# Minibinder variants against a bacterial rhodanese domain-containing protein

Target sequence: MDVKRYSPEETKALLDSAQGYVYLDVRTVEEFEAGHVPGAKNIPLMERGLLGMAANPHFVDVVQKNFAKDAKLVCGCQRGVRSLKAAQMLLAAGFANVTDMRGGFGGETDHCGCIVAPGWATSGLPVAIDSPPTDHYSSLKSSQAV

Starting binder sequence: SEDEAAALFDDYFEPGAQRRVEARLARMNPAEREAYLRAFAKELLSVLFPTKGPEFERRVDDMVAVLRKKFAAFFQ

Predicted structure:
């Protein structure tokens, strides 16, 4: 599936536009708590598990509980790999307006570790450490269907 | 491919998760380390890719290869 991807600066413009765009942070709870895009909602694609990390089998279900199928979602993760996959999964589940932020929070790197696309934080855009409890996965996973 | 698996590892593996895997590996014998790495690779890939068929097993093999390199201190 083809996913529309925006730069961090384009994403900021969309989020600031008052058009109802929501940034969906698909990083772990720990990554989100360490710093995130202001206003982001956190639903992890992967989470802490018994082997160290685990797939979140409830990812699509939790997104469906919190967002209508026509919601304007911009997915993001640390470097753009998880969030592109998350966006593809949501499109396959019938979400009509899912996009991805290329470069993620920290920037897309090649196999040598060189930055090939800028990230949100590395572009100097605002970073939040605190956010309302309603943006945290602990609240979102307990939500009733929208 | 191993490049696709490495990109997923680099995006996915926050420093705390890496330390937790290292702590676990440190407590294992070589046979346990091999089994753990393969189980861990399967867990990482299972939500992202269909788990039936030879394509999933190839992805697991690629991820195990990447993980062995990343945690090389525990596999020589």
């Amino acid at each position: 599936m083809d996913v529309k991807r925006y730069s961090p600066e384009e994403t900021k413009a969309l989020l600031d536009s008052a058009q109802g765009y929501v940034y969906l942070d698909v990083r772990t709870v720990e990554e989100f708590e360490a710093g995130h895009v202001p206003g982001a909602k956190n639903i992890p694609l992967m989470e802490r598990g018994l082997l160290g990390m685990a797939a979140n089998p409830h990812f699509v279900d939790v997104v469906q509980k919190n967002f209508a199928k026509d919601a304007k979602l911009v997915c993001g993760c640390q470097r753009g790999v998880r969030s592109l996959k998350a966006a593809q999964m949501l499109l396959a589940a019938g979400f009509a307006n899912v996009t991805d932020m290329r470069g993620g929070f920290g920037g897309e790197t090649d196999h040598c570790g060189c930055i090939v696309a800028p990230g949100w934080a590395t572009s100097g855009l605002p970073v939040a450490i605190d956010s309302p409890p309603t943006d945290h996965y602990s609240s979102l996973k307990s939500s009733q269907a929208v | 491919s191993e490049d696709e698996a490495a990109a997923l590892f680099d995006d996915y593996f926050e420093p705390g998760a890496q330390r937790r895997v290292e702590a676990r590996l440190a407590r294992m014998n070589p046979a346990e380390r091999e089994a753990y790495l393969r189980a861990f690779a399967k867990e990482l890939l299972s939500v992202l890719f269909p788990t039936k068929g030879p394509e999933f097993e190839r992805r697991v093999d690629d991820m195990v290869a990447v993980l062995r390199k990343k945690f090389a201190a525990f596999f020589q």

Every structure and every effect on binding described here is a computational prediction, not a measurement.

## Helix 1 and the binder's loops

Problem 1. Which better describes the F13L variant: a stronger predicted binder than the starting sequence, or a weaker one?

Solution. Neither; it is predicted to bind about equally well. Binder Phe13, in the loop after helix 1, only grazes target Met53, and leucine makes no lasting contact there. The aromatic ring therefore seems to contribute little. The starting design remains the parent sequence, the best so far and the basis for the next round.

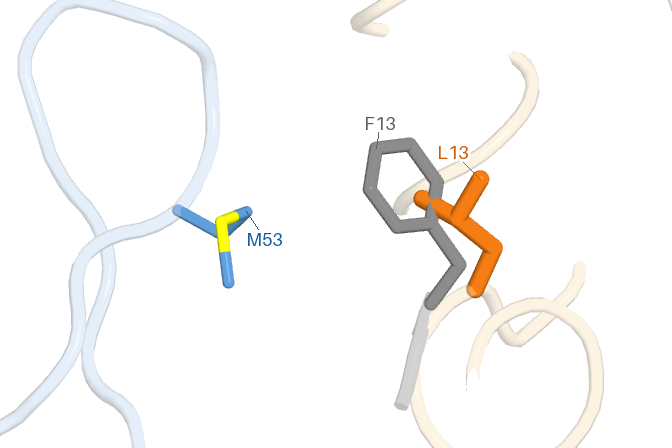
F13L beside target Met53, with the old side chain in gray, the new one in orange and the target in blue. Each close-up shows one of several predicted models, with close polar atoms joined by dashes; the description keeps to bonds found in a majority of the models.

Problem 2. Does D11P sacrifice binding strength?

Solution. Yes, predicted strength falls. Binder Asp11, in helix 1, hydrogen-bonds to the backbone of target Arg79, Val81 and Arg82, and forms a salt bridge and a main-chain hydrogen bond with that same Arg82. The proline variant cannot be placed reliably on the target, so its contacts are unknown. Losing the carboxylate is a likely cause, and proline may also distort the helix. Asp11 stays.

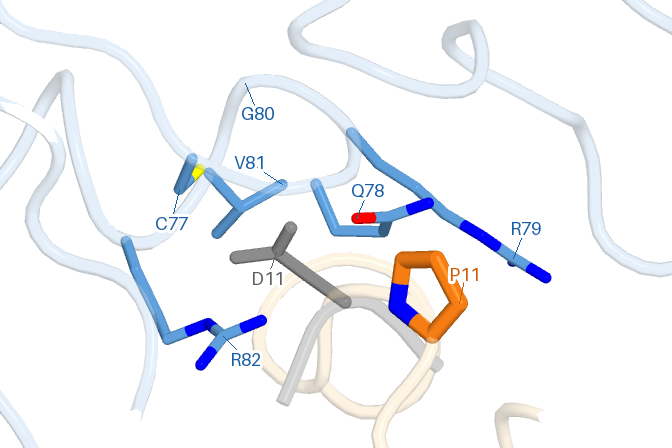
D11P with the target stretch from Cys77 to Arg82.

Problem 3. Classify the effect of D3G/Y12I on interface affinity: enhancing, neutral, or detrimental?

Solution. Enhancing, by prediction. Both mutations lie in binder helix 1. Position 3 has no persistent contact with the target as either aspartate or glycine. Binder Tyr12 rests against target Met53 and Arg82, whereas Ile12 keeps Arg82 and exchanges Met53 for target Met46. A branched hydrocarbon could suit that methionine's flexible, nonpolar side chain, but the mutations arrive together and neither can be credited alone. Both enter the parent sequence.

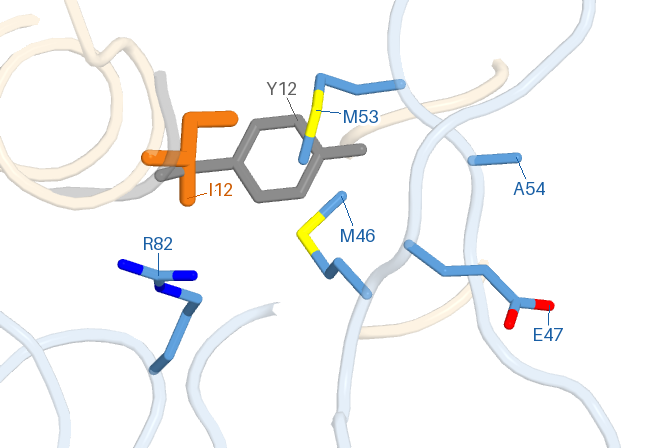
Y12I among target Met46, Met53, Arg82 and their neighbors.

Problem 4. Could T51A give the binder a tighter hold on the target?

Solution. No, the computed hold stays similar. Binder Thr51 sits in the loop after helix 3, and neither it nor alanine engages the target consistently. Elsewhere, binder Leu44 loses its packing against target Met46 at no apparent cost. The mutation is not carried forward.

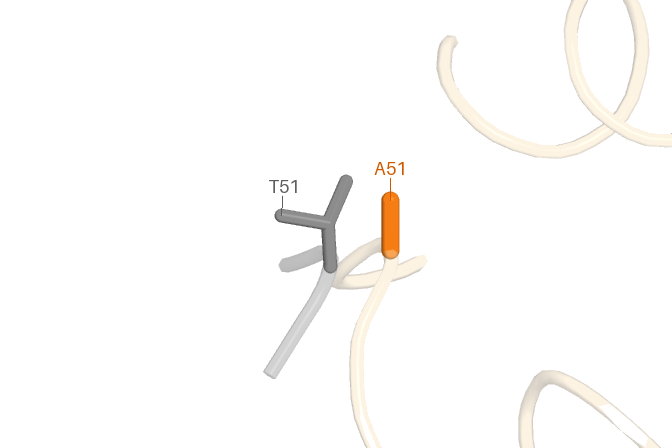
T51A, with no target residue near enough to be drawn.

Problem 5. If we swap in the D10N variant, does the binder hold onto the target any differently?

Solution. Not really; the modelled hold is much as before. Binder residue 10, in helix 1, hydrogen-bonds to target Arg79 through its own backbone, which aspartate and asparagine can both do. Asn10 adds a hydrogen bond to target Thr109, while binder Leu44 loses contact with target Met46. An extra hydrogen bond need not bring a net gain, perhaps because it replaces bonds to water. The parent sequence keeps Asp10.

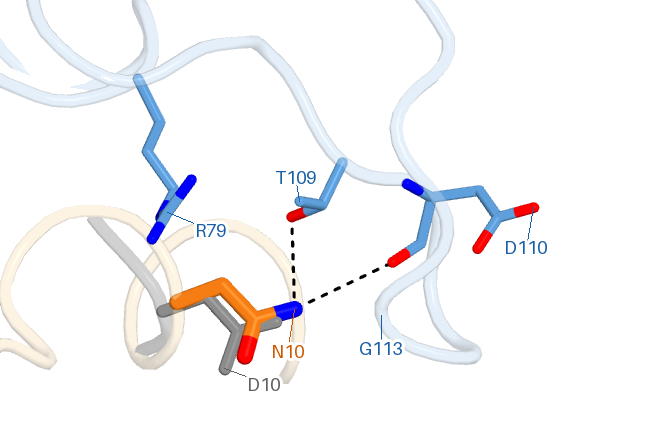
D10N near target Arg79, Thr109, Asp110 and Gly113.

Problem 6. Is the E14S variant a stronger binder than the parent sequence, or a weaker one?

Solution. A stronger one, as predicted by the calculation. Neither glutamate nor serine at this binder loop position makes a stable target contact in this comparison, so the contacts do not explain the gain. In the starting design, binder Glu14 lies near the similarly charged target Glu30, which makes relief of repulsion a tentative explanation. Ser14 joins the parent sequence.

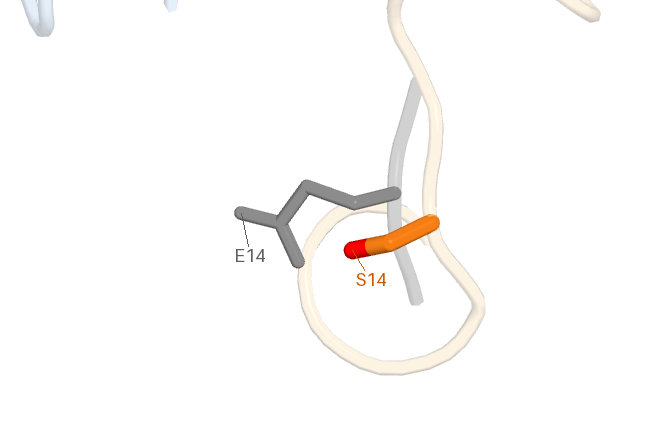
E14S, with no target residue within drawing range.

Problem 7. Does A7W cost the binder any strength?

Solution. Yes, a great deal of predicted strength is lost. Binder Ala7, in helix 1, just brushes target Val81. Tryptophan lies against target Val81, Glu108 and Thr109 and hydrogen-bonds to the Thr109 backbone. However, binder Asp10 loses its hydrogen bonds to target Arg79 and Thr109, and binder Asp11 loses its bond to the backbone of target Gly80. The bulky ring seems to gain its contacts by displacing a more valuable polar network. Ala7 is retained.

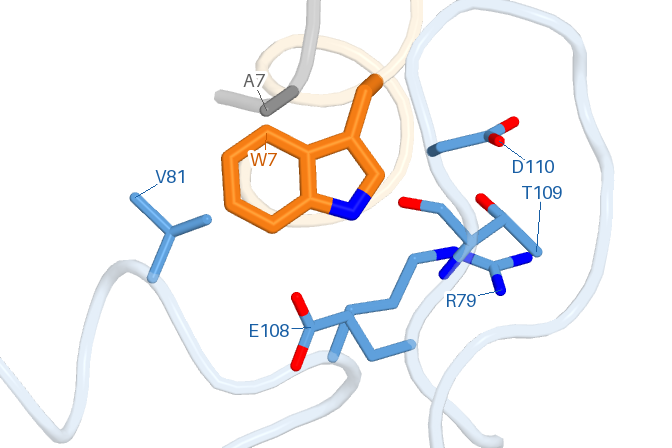
A7W with target Arg79, Val81, Glu108, Thr109 and Asp110.

Problem 8. Is the effect of L8V on affinity enhancing, neutral, or detrimental?

Solution. Strongly enhancing, according to the prediction. Binder Leu8, in helix 1, sits against target Val81, which the shorter valine scarcely reaches. Reduced contact does not by itself account for the gain. One possibility is that a smaller side chain lets the helix settle more comfortably against this part of the target. Val8 is carried forward.

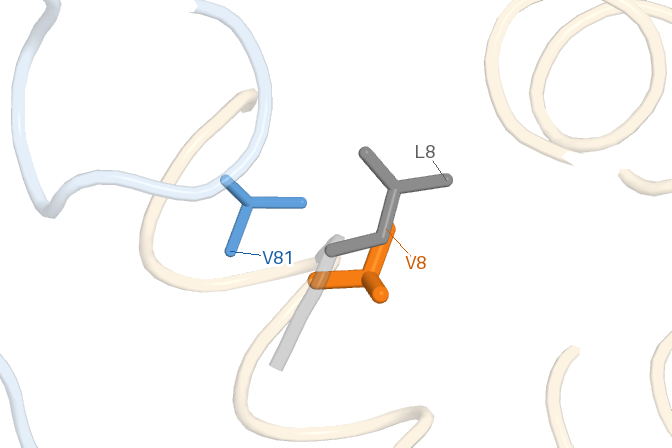
L8V next to target Val81.

## Helices 2 and 3 along the target's Arg48–Ala55 loop

Problem 9. Could R20E tighten the binder's hold?

Solution. No, the expected hold is far looser. Binder Arg20, in helix 2, lies against target Arg48 despite their shared positive charge. Glutamate replaces that packing with a salt bridge, which looks favorable on paper, so charge pairing does not explain the result. The bridge may fail to repay the cost of stripping water from a carboxylate beside this loop. The parent sequence is unchanged.

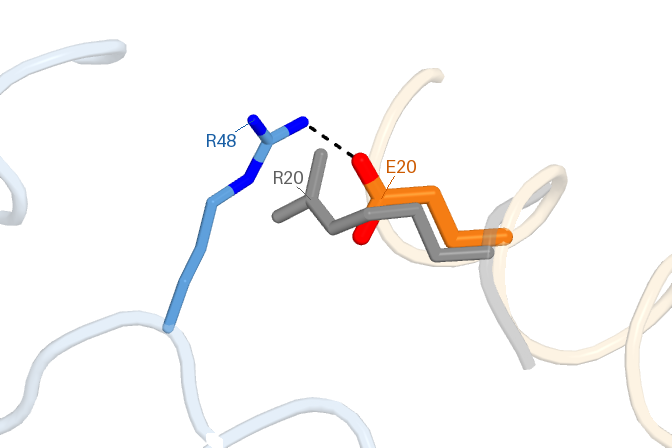
R20E beside target Arg48.

Problem 10. With R20I swapped in, does the binder hold on any differently?

Solution. Yes, it is predicted to lose much of its hold. Isoleucine removes the like-charge pairing with target Arg48 but makes only glancing contact where arginine packs. Removing repulsion is evidently not enough. A short, branched, nonpolar side chain may be a poor match for a site beside a charged target residue. Binder Arg20 stays.

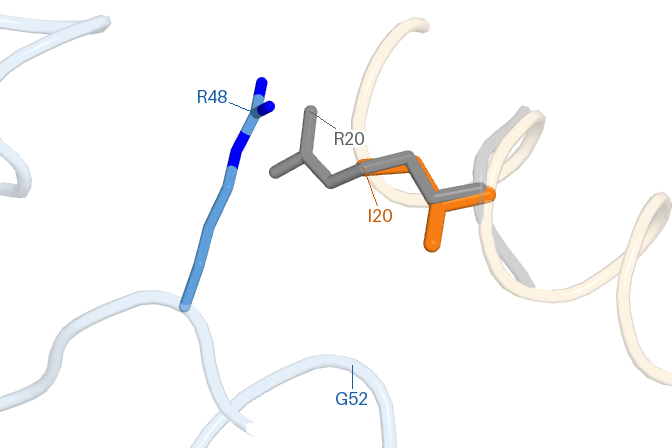
R20I with target Arg48 and Gly52.

Problem 11. Which describes E43D relative to the parent sequence: a stronger binder or a weaker one?

Solution. A far weaker one in the prediction. Binder Glu43, in helix 3, rests on target Ala54. Aspartate has the same charge but is a methylene shorter, and it gives up Ala54 for a faint contact with target Leu51. Binder Arg24 gains a hydrogen bond to the backbone of target Gly49, and binder Leu44 gains contact with target Met46, yet these do not compensate. Reach appears to matter here, and Glu43 is kept.

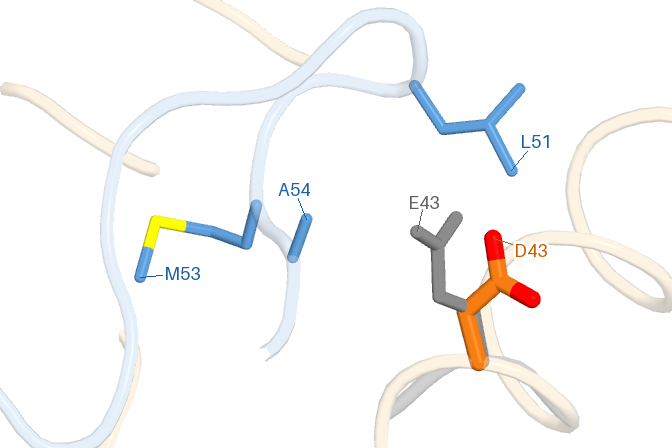
E43D near target Leu51, Met53 and Ala54.

## Helix 1 around target Arg82

Problem 12. Does I12D sacrifice binding strength?

Solution. Yes, computed strength drops sharply. Binder Ile12 touches both Met46 and Arg82 of the target. Aspartate stays against Arg82 and forms a salt bridge with it, but leaves Met46. Binder Asp10 and Asp11 also lose hydrogen bonds to target Arg79 and Gly80, respectively. New contacts from binder Ala17 to target Met53 and from binder Glu43 to the backbone of target Ala55 do not rescue it. A charge here probably both forfeits nonpolar packing and unsettles its acidic neighbors. Ile12 remains.

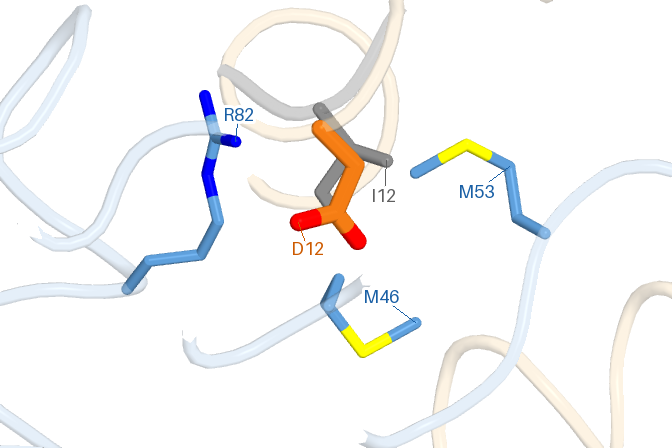
I12D among target Met46, Met53 and Arg82.

Problem 13. Classify the effect of D11L on affinity: enhancing, neutral, or detrimental?

Solution. Severely detrimental to predicted affinity. In the parent sequence, binder Asp11 hydrogen-bonds to the backbone of target Arg79, Gly80 and Arg82 and pairs with the charge of Arg82. Leucine's side chain can do neither, and no dependable bound arrangement emerges. Because leucine suits helices well, this round and the proline round together point to the missing carboxylate as the shared problem. Asp11 is retained.

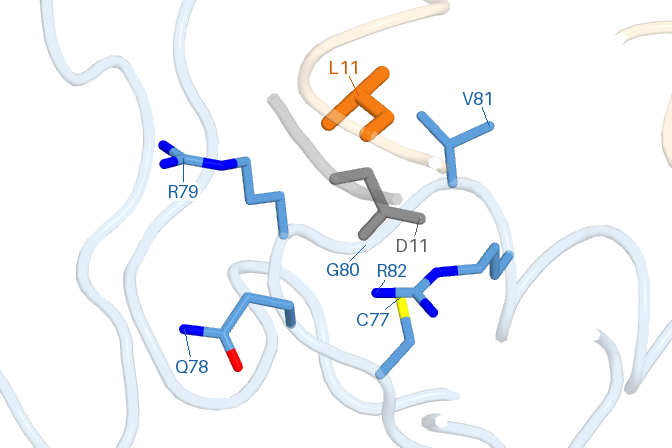
D11L with target Cys77 through Arg82.

## Around the target's Leu45–Ala55 loop

Problem 14. Could Y36F give the binder a tighter grip?

Solution. No, the modelled grip is looser. Binder Tyr36, in helix 3, leans on target Leu51 and hydrogen-bonds to its backbone. Phenylalanine preserves the packing but lacks the hydroxyl for that bond, and binder Phe40 also loses contact with target Gly52. The hydroxyl plausibly helps hold this glycine-rich target loop against the binder. Tyr36 stays.

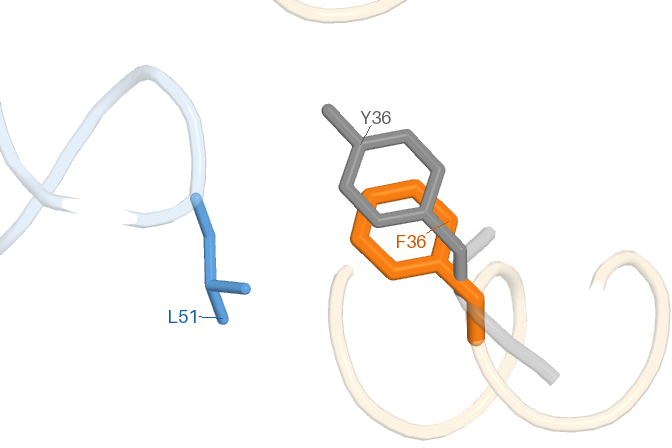
Y36F beside target Leu51.

Problem 15. If we swap in F13V, does the hold on the target change?

Solution. Yes, the binder is predicted to hold on better. Neither side chain at this binder loop position has a sustained target contact, but binder Glu43 gains a hydrogen bond to the backbone of target Ala55. The effect is probably indirect. Leucine makes little difference in round 1, so valine's branching next to the backbone may matter more than removal of the ring, although the parent sequence differs between these rounds. Val13 is carried forward.

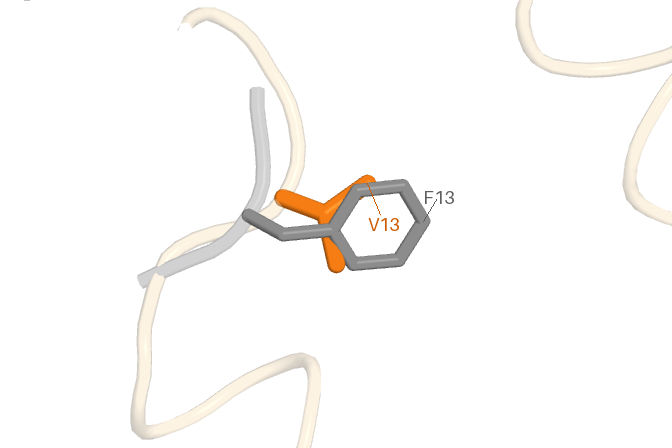
F13V, with no target residue close enough to appear.

Problem 16. Is the R20Q variant a stronger or a weaker binder than the parent sequence?

Solution. Neither; its computed binding is about equivalent. Where binder Arg20 presses against target Arg48, glutamine only skims target Arg48 and Gly52. Binder Asp10 also loses its backbone hydrogen bond to target Arg79. Neither positive charge nor close packing therefore seems essential at position 20. Taken with glutamate and isoleucine, the result suggests a preference for a flexible, polar side chain without negative charge. The parent sequence keeps Arg20.

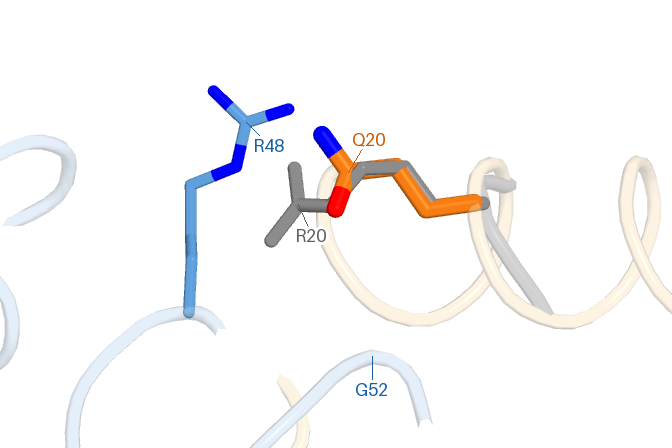
R20Q near target Arg48 and Gly52.

Problem 17. Does V47I give up binding strength?

Solution. No, predicted strength is preserved. Binder Val47, in helix 3, nestles against target Leu45, Met46 and Ala55. Isoleucine keeps those contacts and also reaches target Met89. This nonpolar patch appears to accommodate the extra carbon without rewarding it, and Val47 stays.

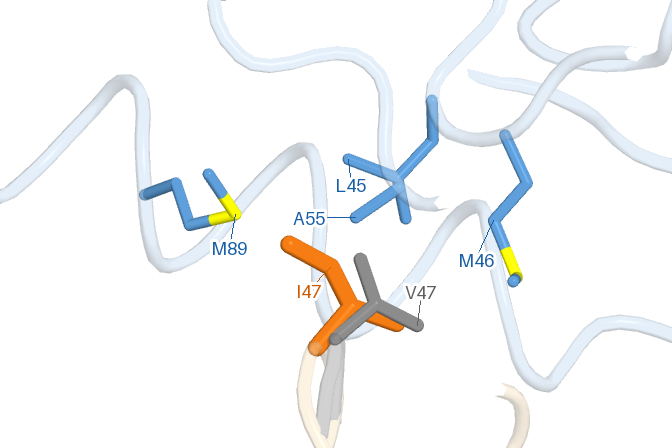
V47I among target Leu45, Met46, Ala55 and Met89.

## The whole interface

The best design carries D3G/L8V/Y12I/F13V/E14S. It is predicted to bind far better than the starting sequence, and its interface is modelled with confidence.

Final binder sequence: SEGEAAAVFDDIVSPGAQRRVEARLARMNPAEREAYLRAFAKELLSVLFPTKGPEFERRVDDMVAVLRKKFAAFFQ

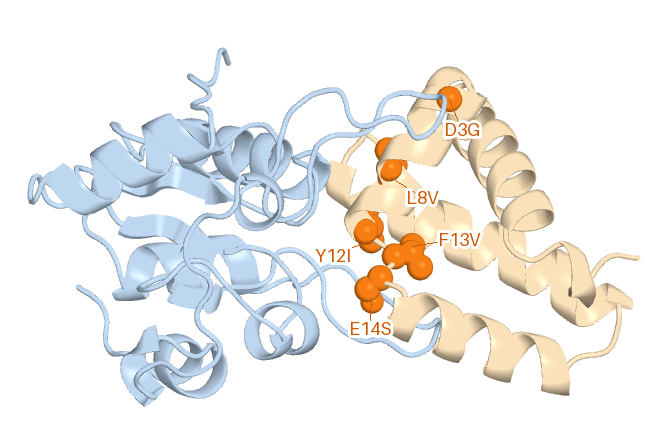
The final complex, with the target in pale blue, the binder in pale orange and the side chains that differ from the start as orange spheres.

The predictions favor a binder anchored by Asp11, whose carboxylate meets the backbone of the target's Arg79–Arg82 segment and the charge of Arg82. Around that anchor they favor compact side chains at binder positions 7 and 8, facing target Val81, and a hydrophobic residue such as Ile12 against target Met46 and Arg82. Valine and serine are preferred at binder loop positions 13 and 14, for reasons the contacts leave uncertain.

Along the target's Leu45–Ala55 loop, the predictions favor the hydroxyl of binder Tyr36 and the full length of binder Glu43, both bonding to the target backbone. Binder position 20 accepts arginine or glutamine, and position 47 valine or isoleucine. Binder Arg24, Phe40 and Leu44 also line this loop, and binder Leu48 meets target Val81 and Lys85, though no round tests them.

The changes predicted to weaken binding, and so to avoid, are removing the carboxylate at binder position 11, crowding position 7 with tryptophan, placing an acid at 12 or 20, putting isoleucine at 20, shortening Glu43 and removing the Tyr36 hydroxyl. In these models, preserving the hydrogen bonds to the target's backbone is a better guide than adding salt bridges or bulk.